# A nanobody interface with a TTHB210-like domain

The target is a TTHB210-like domain-containing protein from Hyphomicrobiales.

Target sequence: MNRQLAAASLLVILTASVVEAQTSPAPSGPPPRGFKRVSDLVKIPRFLPGLGALYVRPETLPVGPFLAYDRRGRRVSTIYMIPVEDIGNRKKFDLAGFAGRNDHVSIYFNEGHPGVEMPHYHVVIWHVNKAGEARVAK

Starting nanobody, numbered sequentially rather than by an antibody scheme: QWQLVESGGGLVQAGGSLRLSCTASGFTVSDYAMGWYRQTAGNEREWVAFIESDGETEYADSVKGRFTISRDNAKNTVYLQMNSLKPEDTAVYYCAAWETSRGPRFHWGQGTPVTVSS

The two are predicted to dock like this:
Amino acid sequence: MNRQLAAASLLVILTASVVEAQTSPAPSGPPPRGFKRVSDLVKIPRFLPGLGALYVRPETLPVGPFLAYDRRGRRVSTIYMIPVEDIGNRKKFDLAGFAGRNDHVSIYFNEGHPGVEMPHYHVVIWHVNKAGEARVAK
Amino acid sequence: QWQLVESGGGLVQAGGSLRLSCTASGFTVSDYAMGWYRQTAGNEREWVAFIESDGETEYADSVKGRFTISRDNAKNTVYLQMNSLKPEDTAVYYCAAWETSRGPRFHWGQGTPVTVSS
Repeated sequence: MNRQLAAASLLVILTASVVEAQTSPAPSGPPPRGFKRVSDLVKIPRFLPGLGALYVRPETLPVGPFLAYDRRGRRVSTIYMIPVEDIGNRKKFDLAGFAGRNDHVSIYFNEGHPGVEMPHYHVVIWHVNKAGEARVAK
Repeated sequence: QWQLVESGGGLVQAGGSLRLSCTASGFTVSDYAMGWYRQTAGNEREWVAFIESDGETEYADSVKGRFTISRDNAKNTVYLQMNSLKPEDTAVYYCAAWETSRGPRFHWGQGTPVTVSS
């Protein structure tokens, strides 16, 4: 009787431990070594609605990867900027994924902007679900 | 669909003031980052100021303390108040917007010329 009650209590403790592990937040923090804020490299807004705050290793321009953060410093996506000319020239790209959650990908055309002035595609690897895109909408 | 129309440029003497306006259509200026760039003949466009979607502002070192960017949401308009103008401020001034409806991209106005005489 007392041993069965003790075993039931231990199972409740083990369940609480599993719940704590399942609720661990995704890491937030500064960008990895070698990444610079894009707004410090070229004169664009510090926060880009639809993308977030962007960081890149300068030697990887124009393609990236670009790391995108929401206003609370949490990673939301990884972005590659693929020049249209490179696609027309049939270039092969081996693009690194983000270790961790990769929920969905958005691909859309861009005519060019400061920092990547030629026509290109944004390949956006989202680390949040579709609803989570709202974290960088504004 | 998105349009930016600059106005308010002209000739002004050094030390004078001028207010540029950028009226937007097709989008709401407060939902996006807006800015001003300027260009002199033979040079690339130079950044002047931004107003972020959250209302925070940023300025190039060359204009800090003299220029103020602002917006009037009721008129869907962004302003650049330029005070203590110098001959080196002579340029064509362009309004810009980071449009996001089909992915972030820059939209430019056609520009408004500013001449500052010594």

Every structure and binding outcome described here is a computational prediction, not a measurement.

## CDR2 and the target loop around Arg46

The first trial makes the replacement Glu56→Asp in the starting nanobody, the initial baseline, where Glu56 forms a salt bridge with target Arg46. The change is predicted to be harmless but brings no clear gain, and it is not kept. Asp56 forms the same salt bridge, which suggests that the flexible arginine can reach a carboxylate on either length of side chain.

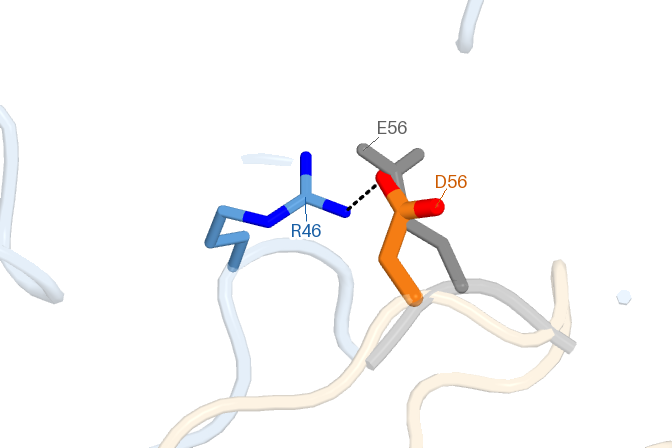
Glu56→Asp is shown with the old side chain in gray, the new one in orange and target Arg46 in blue. Throughout, dashed lines are the polar contacts of just the one model drawn; the discussion ignores those that don't recur across predictions.

The second trial, Glu52→Phe, replaces a residue that lies against target Pro45 and Arg46 and hydrogen-bonds to the Arg46 backbone. Predicted affinity increases greatly, and this variant becomes the baseline. The nanobody shifts on the target, with Phe52 resting on target Pro49. Binder Trp47 trades its packing against target Lys43 for a backbone hydrogen bond and contact with Ile44, while binder Glu46 now meets Lys43. Binder Ala33 and Tyr37 lose their respective contacts with Pro45 and Lys43. Aromatic rings stack well on proline, but the benefit probably also reflects this wider rearrangement.

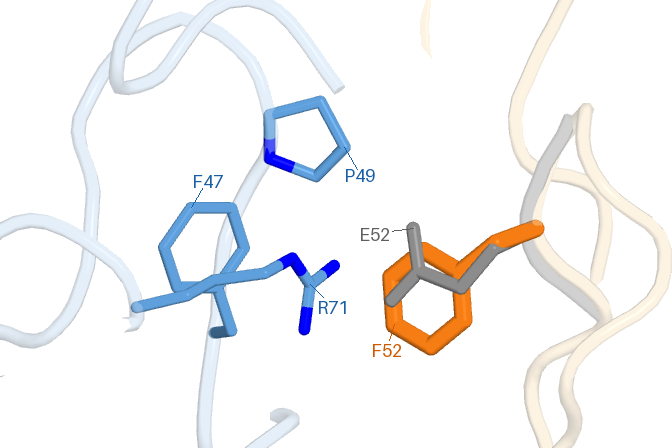
Glu52→Phe is shown near target Phe47, Pro49 and Arg71, with the old binder laid onto the new pose.

## The loops around target Pro49

The third trial combines Ser53→Thr + Thr100→Ile + Phe106→Trp. In the baseline, Ser53 only grazes target Lys138, Thr100 touches Pro49, and Phe106 lies against His113 and Pro114. The combination is computed to be favorable, and all three replacements enter the baseline. Thr53 remains peripheral, Ile100 covers target Pro49 and Gly50, and Trp106 sits against target Pro45 and Leu48. Binder Phe50 also reaches Pro49, and binder Glu44 takes over from Tyr37 against target Pro114. Fuller nonpolar coverage of the target loop is a plausible cause, although no single replacement can be credited.

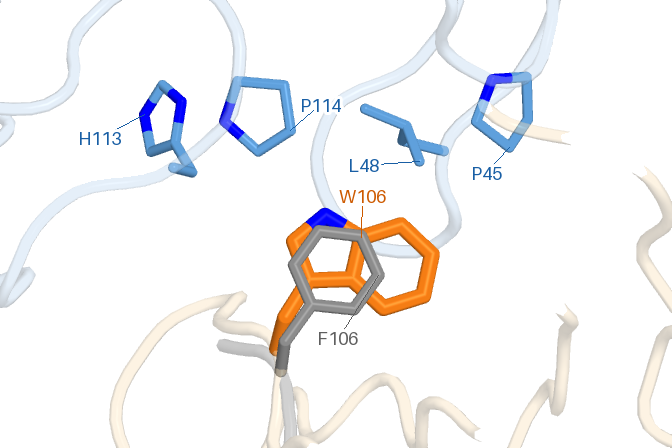
Phe106→Trp is shown with target Pro45, Leu48, His113 and Pro114.

The fourth trial is Phe52→Asp + Trp98→Phe + Pro104→Phe. Phe52 rests on target Pro49, while Trp98 contacts Leu48, Pro49 and Leu51 and hydrogen-bonds to the Pro49 backbone. Pro104 fits against target Gly50, Leu51 and Tyr108, and its backbone bonds to Asn110. Predicted affinity decreases sharply, and the baseline stands. No reliable binding arrangement emerges, so the cause is uncertain, though the variant puts a charge at a nonpolar contact and removes both an indole hydrogen-bond donor and a proline's backbone restraint.

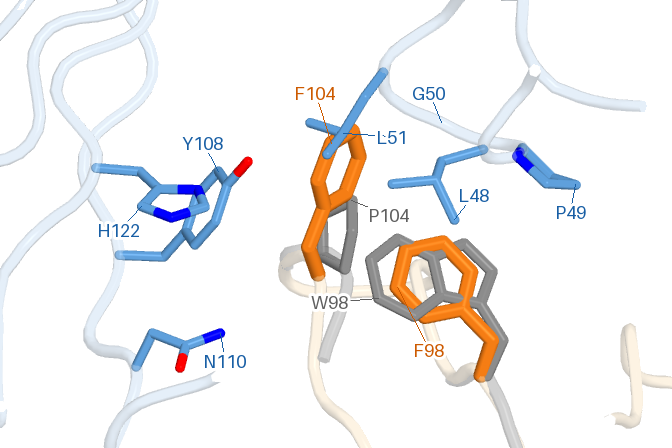
Pro104→Phe + Trp98→Phe is laid onto the earlier design's pose, near target Leu48, Pro49, Leu51 and Tyr108.

The fifth trial, Phe52→Met + Ile100→Phe + Arg105→Tyr, alters two residues that touch target Pro49 and one that forms a salt bridge with target Glu111. It is predicted to be very harmful and is set aside. The variant cannot be placed on the target with confidence. Altered packing and the missing positive charge could both contribute.

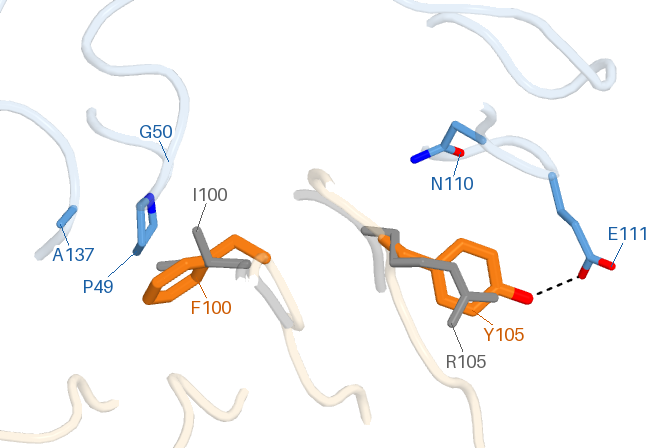
Ile100→Phe + Arg105→Tyr is shown with target Pro49, Gly50, Asn110 and Glu111.

## Binder Glu58 and the tip of CDR3

The sixth trial makes Glu58→Tyr + Arg102→Tyr + Pro104→Ser. Glu58 lies along target Arg46, pairing with its charge and hydrogen-bonding to its backbone. Arg102 only brushes target Tyr108, whereas Pro104 sits against Gly50, Leu51 and Tyr108. The set is computed to be strongly unfavorable and is not kept. With no dependable model of the complex, the loss cannot be divided among the replacements, though Glu58 and Pro104 have more contact to lose than Arg102.

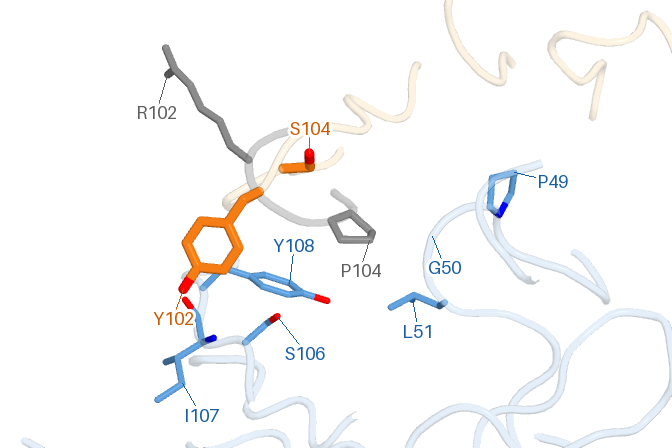
Pro104→Ser + Arg102→Tyr is laid onto the earlier design's pose, near target Gly50, Leu51, Ser106 and Tyr108.

The seventh trial, Glu58→Pro + Ile100→Pro + Gly103→Tyr, changes that same partner of target Arg46, the isoleucine over Pro49 and Gly50, and a glycine that skims target Tyr108. Predicted affinity decreases greatly, leaving the baseline unchanged. Tyr103 now packs against Tyr108, and binder Arg102 hydrogen-bonds to target Ser106. However, Pro58 makes no lasting contact, Pro100 reaches only Pro49, and binder Phe50 and Phe52 both leave Pro49. These losses appear to outweigh the gains, and the new prolines may also distort the backbone.

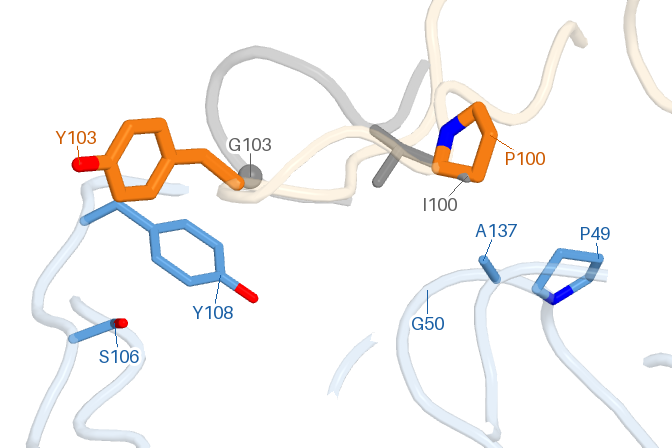
Ile100→Pro + Gly103→Tyr is shown with target Pro49, Gly50, Ser106 and Tyr108.

The eighth trial makes Glu58→Tyr alone, exchanging the carboxylate that engages target Arg46 for a phenol. This is predicted to be very harmful, and Glu58 stays. The complex has no well-defined arrangement, so this replacement would suffice to explain the sixth trial. Tyrosine can stack on arginine, but here it apparently cannot substitute for the charge pair and hydrogen bond.

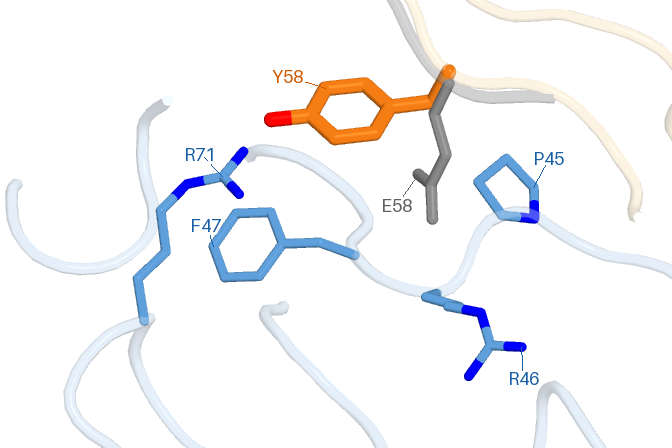
Glu58→Tyr is shown with target Pro45, Arg46, Phe47 and Arg71.

The ninth trial, Pro104→Lys, replaces the ring lying against target Gly50, Leu51 and Tyr108. It is computed to be highly unfavorable and is discarded. Lys104 keeps all those contacts and the backbone bond to Asn110, so local contacts do not explain the result. Farther away, binder Glu44 loses its hold on target Pro114, Gly115 and Glu117. Proline may fix CDR3 in a shape that helps seat the whole nanobody.

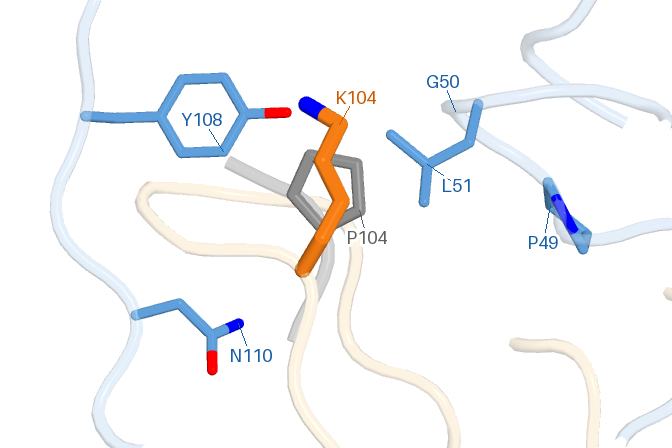
Pro104→Lys is shown with target Gly50, Leu51, Tyr108 and Asn110.

## The CDR loops and their framework neighbors

The tenth trial is Phe52→Glu + Ile100→Ser + Trp106→Phe. Phe52 and Ile100 both touch target Pro49, and Trp106 covers Pro45 and Leu48. Predicted affinity decreases steeply, and the baseline is retained. The nanobody shifts: Glu52 returns to target Pro45 and Arg46, Ser100 touches Pro49, and Phe106 meets Ile44, Pro45 and Pro114. Binder Asp31, Ala33 and Tyr37 recover their original contacts, while binder Glu44 leaves target Pro114 and Gly115. Restoring two starting residues seems to bring back the less favorable starting arrangement, despite a salt bridge from Glu52 to Arg46.

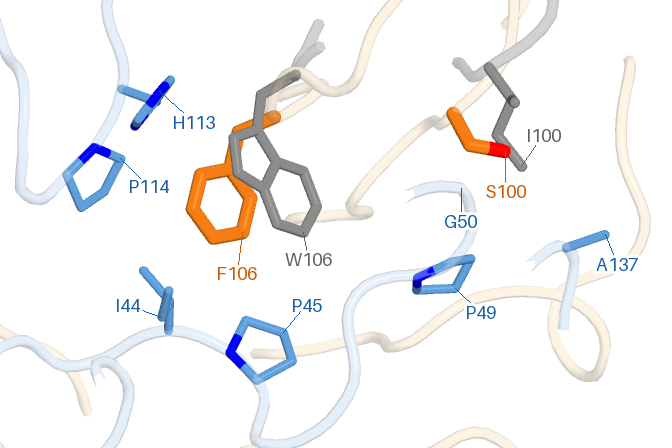
Trp106→Phe + Ile100→Ser is shown with target Ile44, Pro45, Pro49 and Pro114.

The eleventh trial, Arg105→Asn, changes the salt-bridge partner of target Glu111. The replacement is predicted to be harmful and is not adopted. Asn105 hydrogen-bonds to target Asn110 instead, and binder Ile100 loses contact with Gly50. A short neutral amide probably cannot make up for the attraction between opposite charges.

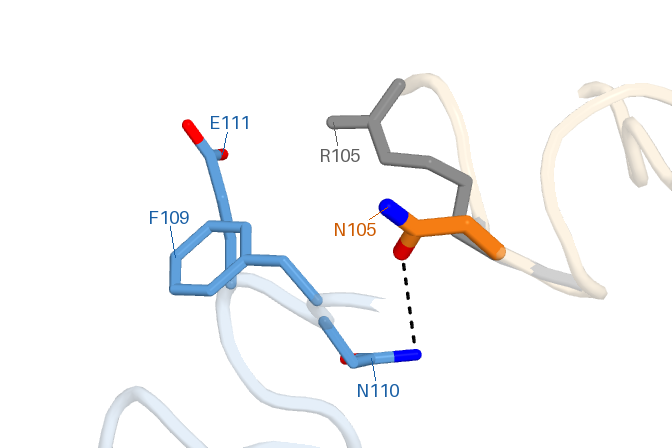
Arg105→Asn is shown with target Phe109, Asn110 and Glu111.

The twelfth trial makes Ile100→Tyr at the position covering target Pro49 and Gly50. Predicted affinity decreases, so Ile100 remains. Tyr100 keeps both contacts and adds a hydrogen bond to the Gly50 backbone, but binder Pro104 no longer touches Gly50. Binder Glu44 also leaves target Pro114 and Gly115, as binder Tyr37, Trp106 and Trp108 come against Pro114. The larger ring may disturb the surrounding fit by more than its hydrogen bond repays.

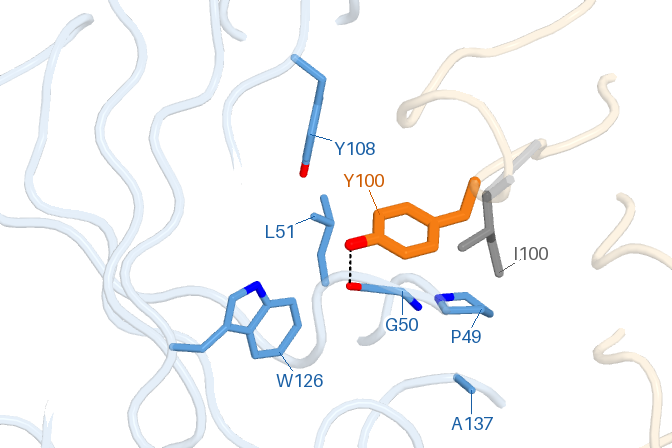
Ile100→Tyr is shown with target Pro49, Gly50, Leu51 and Tyr108.

The thirteenth trial, Pro104→Asn, puts an amide where proline meets target Gly50, Leu51 and Tyr108. It is computed to be strongly unfavorable, and the baseline holds. Asn104 keeps the backbone bond to Asn110 and gains a hydrogen bond to Tyr108, but loses Gly50. Binder Phe50 comes away from target Pro49, and binder Glu44 from Pro114 and Gly115. As with lysine, the distant losses suggest that proline matters through the shape of the loop.

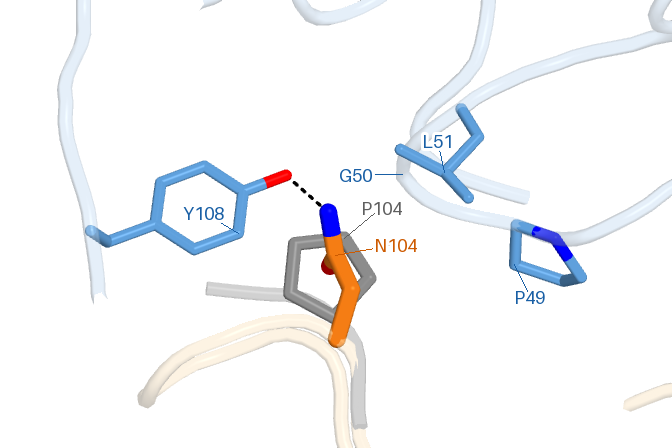
Pro104→Asn is shown with target Pro49, Gly50, Leu51 and Tyr108.

The fourteenth trial, Phe52→Tyr + Trp98→Arg + Trp106→Phe, changes aromatic residues that together cover target Pro45, Leu48, Pro49 and Leu51. It is predicted to be severely harmful and is dropped. The nanobody moves, none of the new side chains keeps a stable contact, and bonds to target Arg46 and Asn110 are lost. A charged Arg98 probably suits the nonpolar patch poorly, although its effect is not isolated.

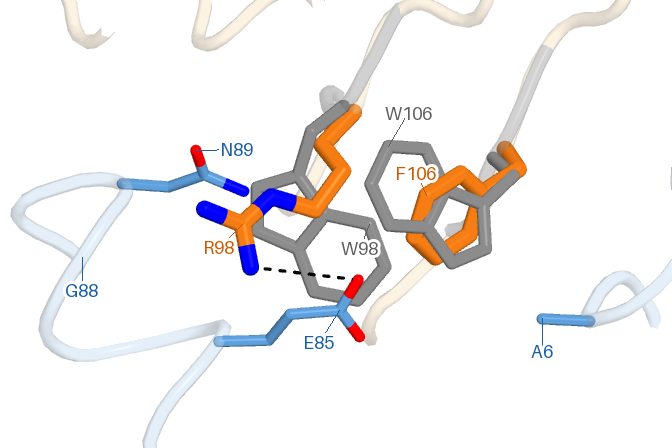
Trp98→Arg + Trp106→Phe is shown near target Ala6, Glu85, Gly88 and Asn89, with the old binder laid onto the new pose.

The fifteenth trial, Glu58→Gly, removes the side chain that lies along target Arg46. Predicted affinity decreases greatly, and the baseline is kept. Gly58 has no persistent contact, and Arg46 also loses its bond to the backbone of binder Tyr59 and its salt bridge with binder Asp61. A new salt bridge from binder Glu46 to target Lys43 does not compensate. Taken with the tyrosine and proline variants, this suggests that Glu58 holds Arg46 in place for its other partners.

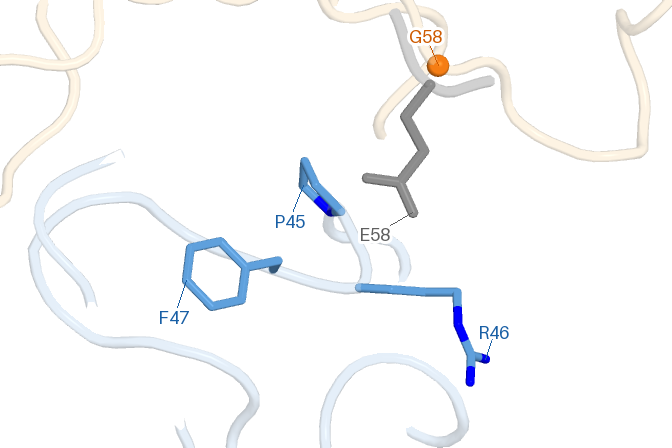
Glu58→Gly is shown with target Pro45, Arg46 and Phe47.

The sixteenth trial is Phe52→Leu + Ile100→Thr + Pro104→Ala, at positions that together contact target Pro49, Gly50, Leu51, Tyr108 and Asn110. The combination is computed to be very unfavorable and is not carried forward. Leu52 and Thr100 still touch Pro49, and Ala104 keeps Leu51, Tyr108 and Asn110, but neither new CDR3 residue reaches Gly50. Binder Glu44 and Tyr59 also lose hydrogen bonds to the target. Smaller side chains and a looser loop may share responsibility.

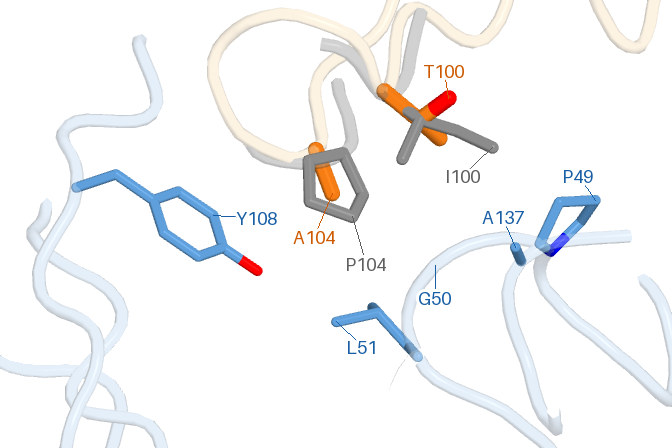
Pro104→Ala + Ile100→Thr is shown with target Pro49, Gly50, Leu51 and Tyr108.

## The interface as a whole

The best design is the baseline established in the third trial, carrying Glu52→Phe + Ser53→Thr + Thr100→Ile + Phe106→Trp. Its predicted affinity is far above that of the starting nanobody, and its interface is modelled with confidence.

Final sequence: QWQLVESGGGLVQAGGSLRLSCTASGFTVSDYAMGWYRQTAGNEREWVAFIFTDGETEYADSVKGRFTISRDNAKNTVYLQMNSLKPEDTAVYYCAAWEISRGPRWHWGQGTPVTVSS

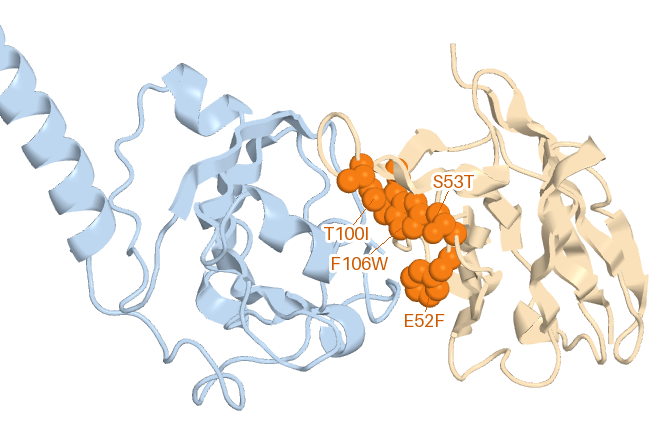
The final complex is shown with the target in pale blue, the binder in pale orange and the side chains that differ from the start as orange spheres.

The predictions favor a binder that covers the target loop from Pro45 to Leu51 with nonpolar side chains. Phenylalanine at binder position 52 has direct support, and isoleucine is preferred to tyrosine at 100. Tryptophans at 98 and 106 fit the same pattern, though they are tested only in combinations. Around this core, the predictions favor binder Glu58 against target Arg46, a rigid proline at 104 against target Gly50, Leu51 and Tyr108, and binder Arg105 opposite target Glu111. Position 56 accepts either acidic residue in the starting design.

The predictions disfavor charge at binder position 52, removal of the charges at 58 and 105, and replacement of Pro104. They also argue against accepting a new local hydrogen bond at the expense of the wider fit, including the framework contact between binder Glu44 and target Pro114 and Gly115.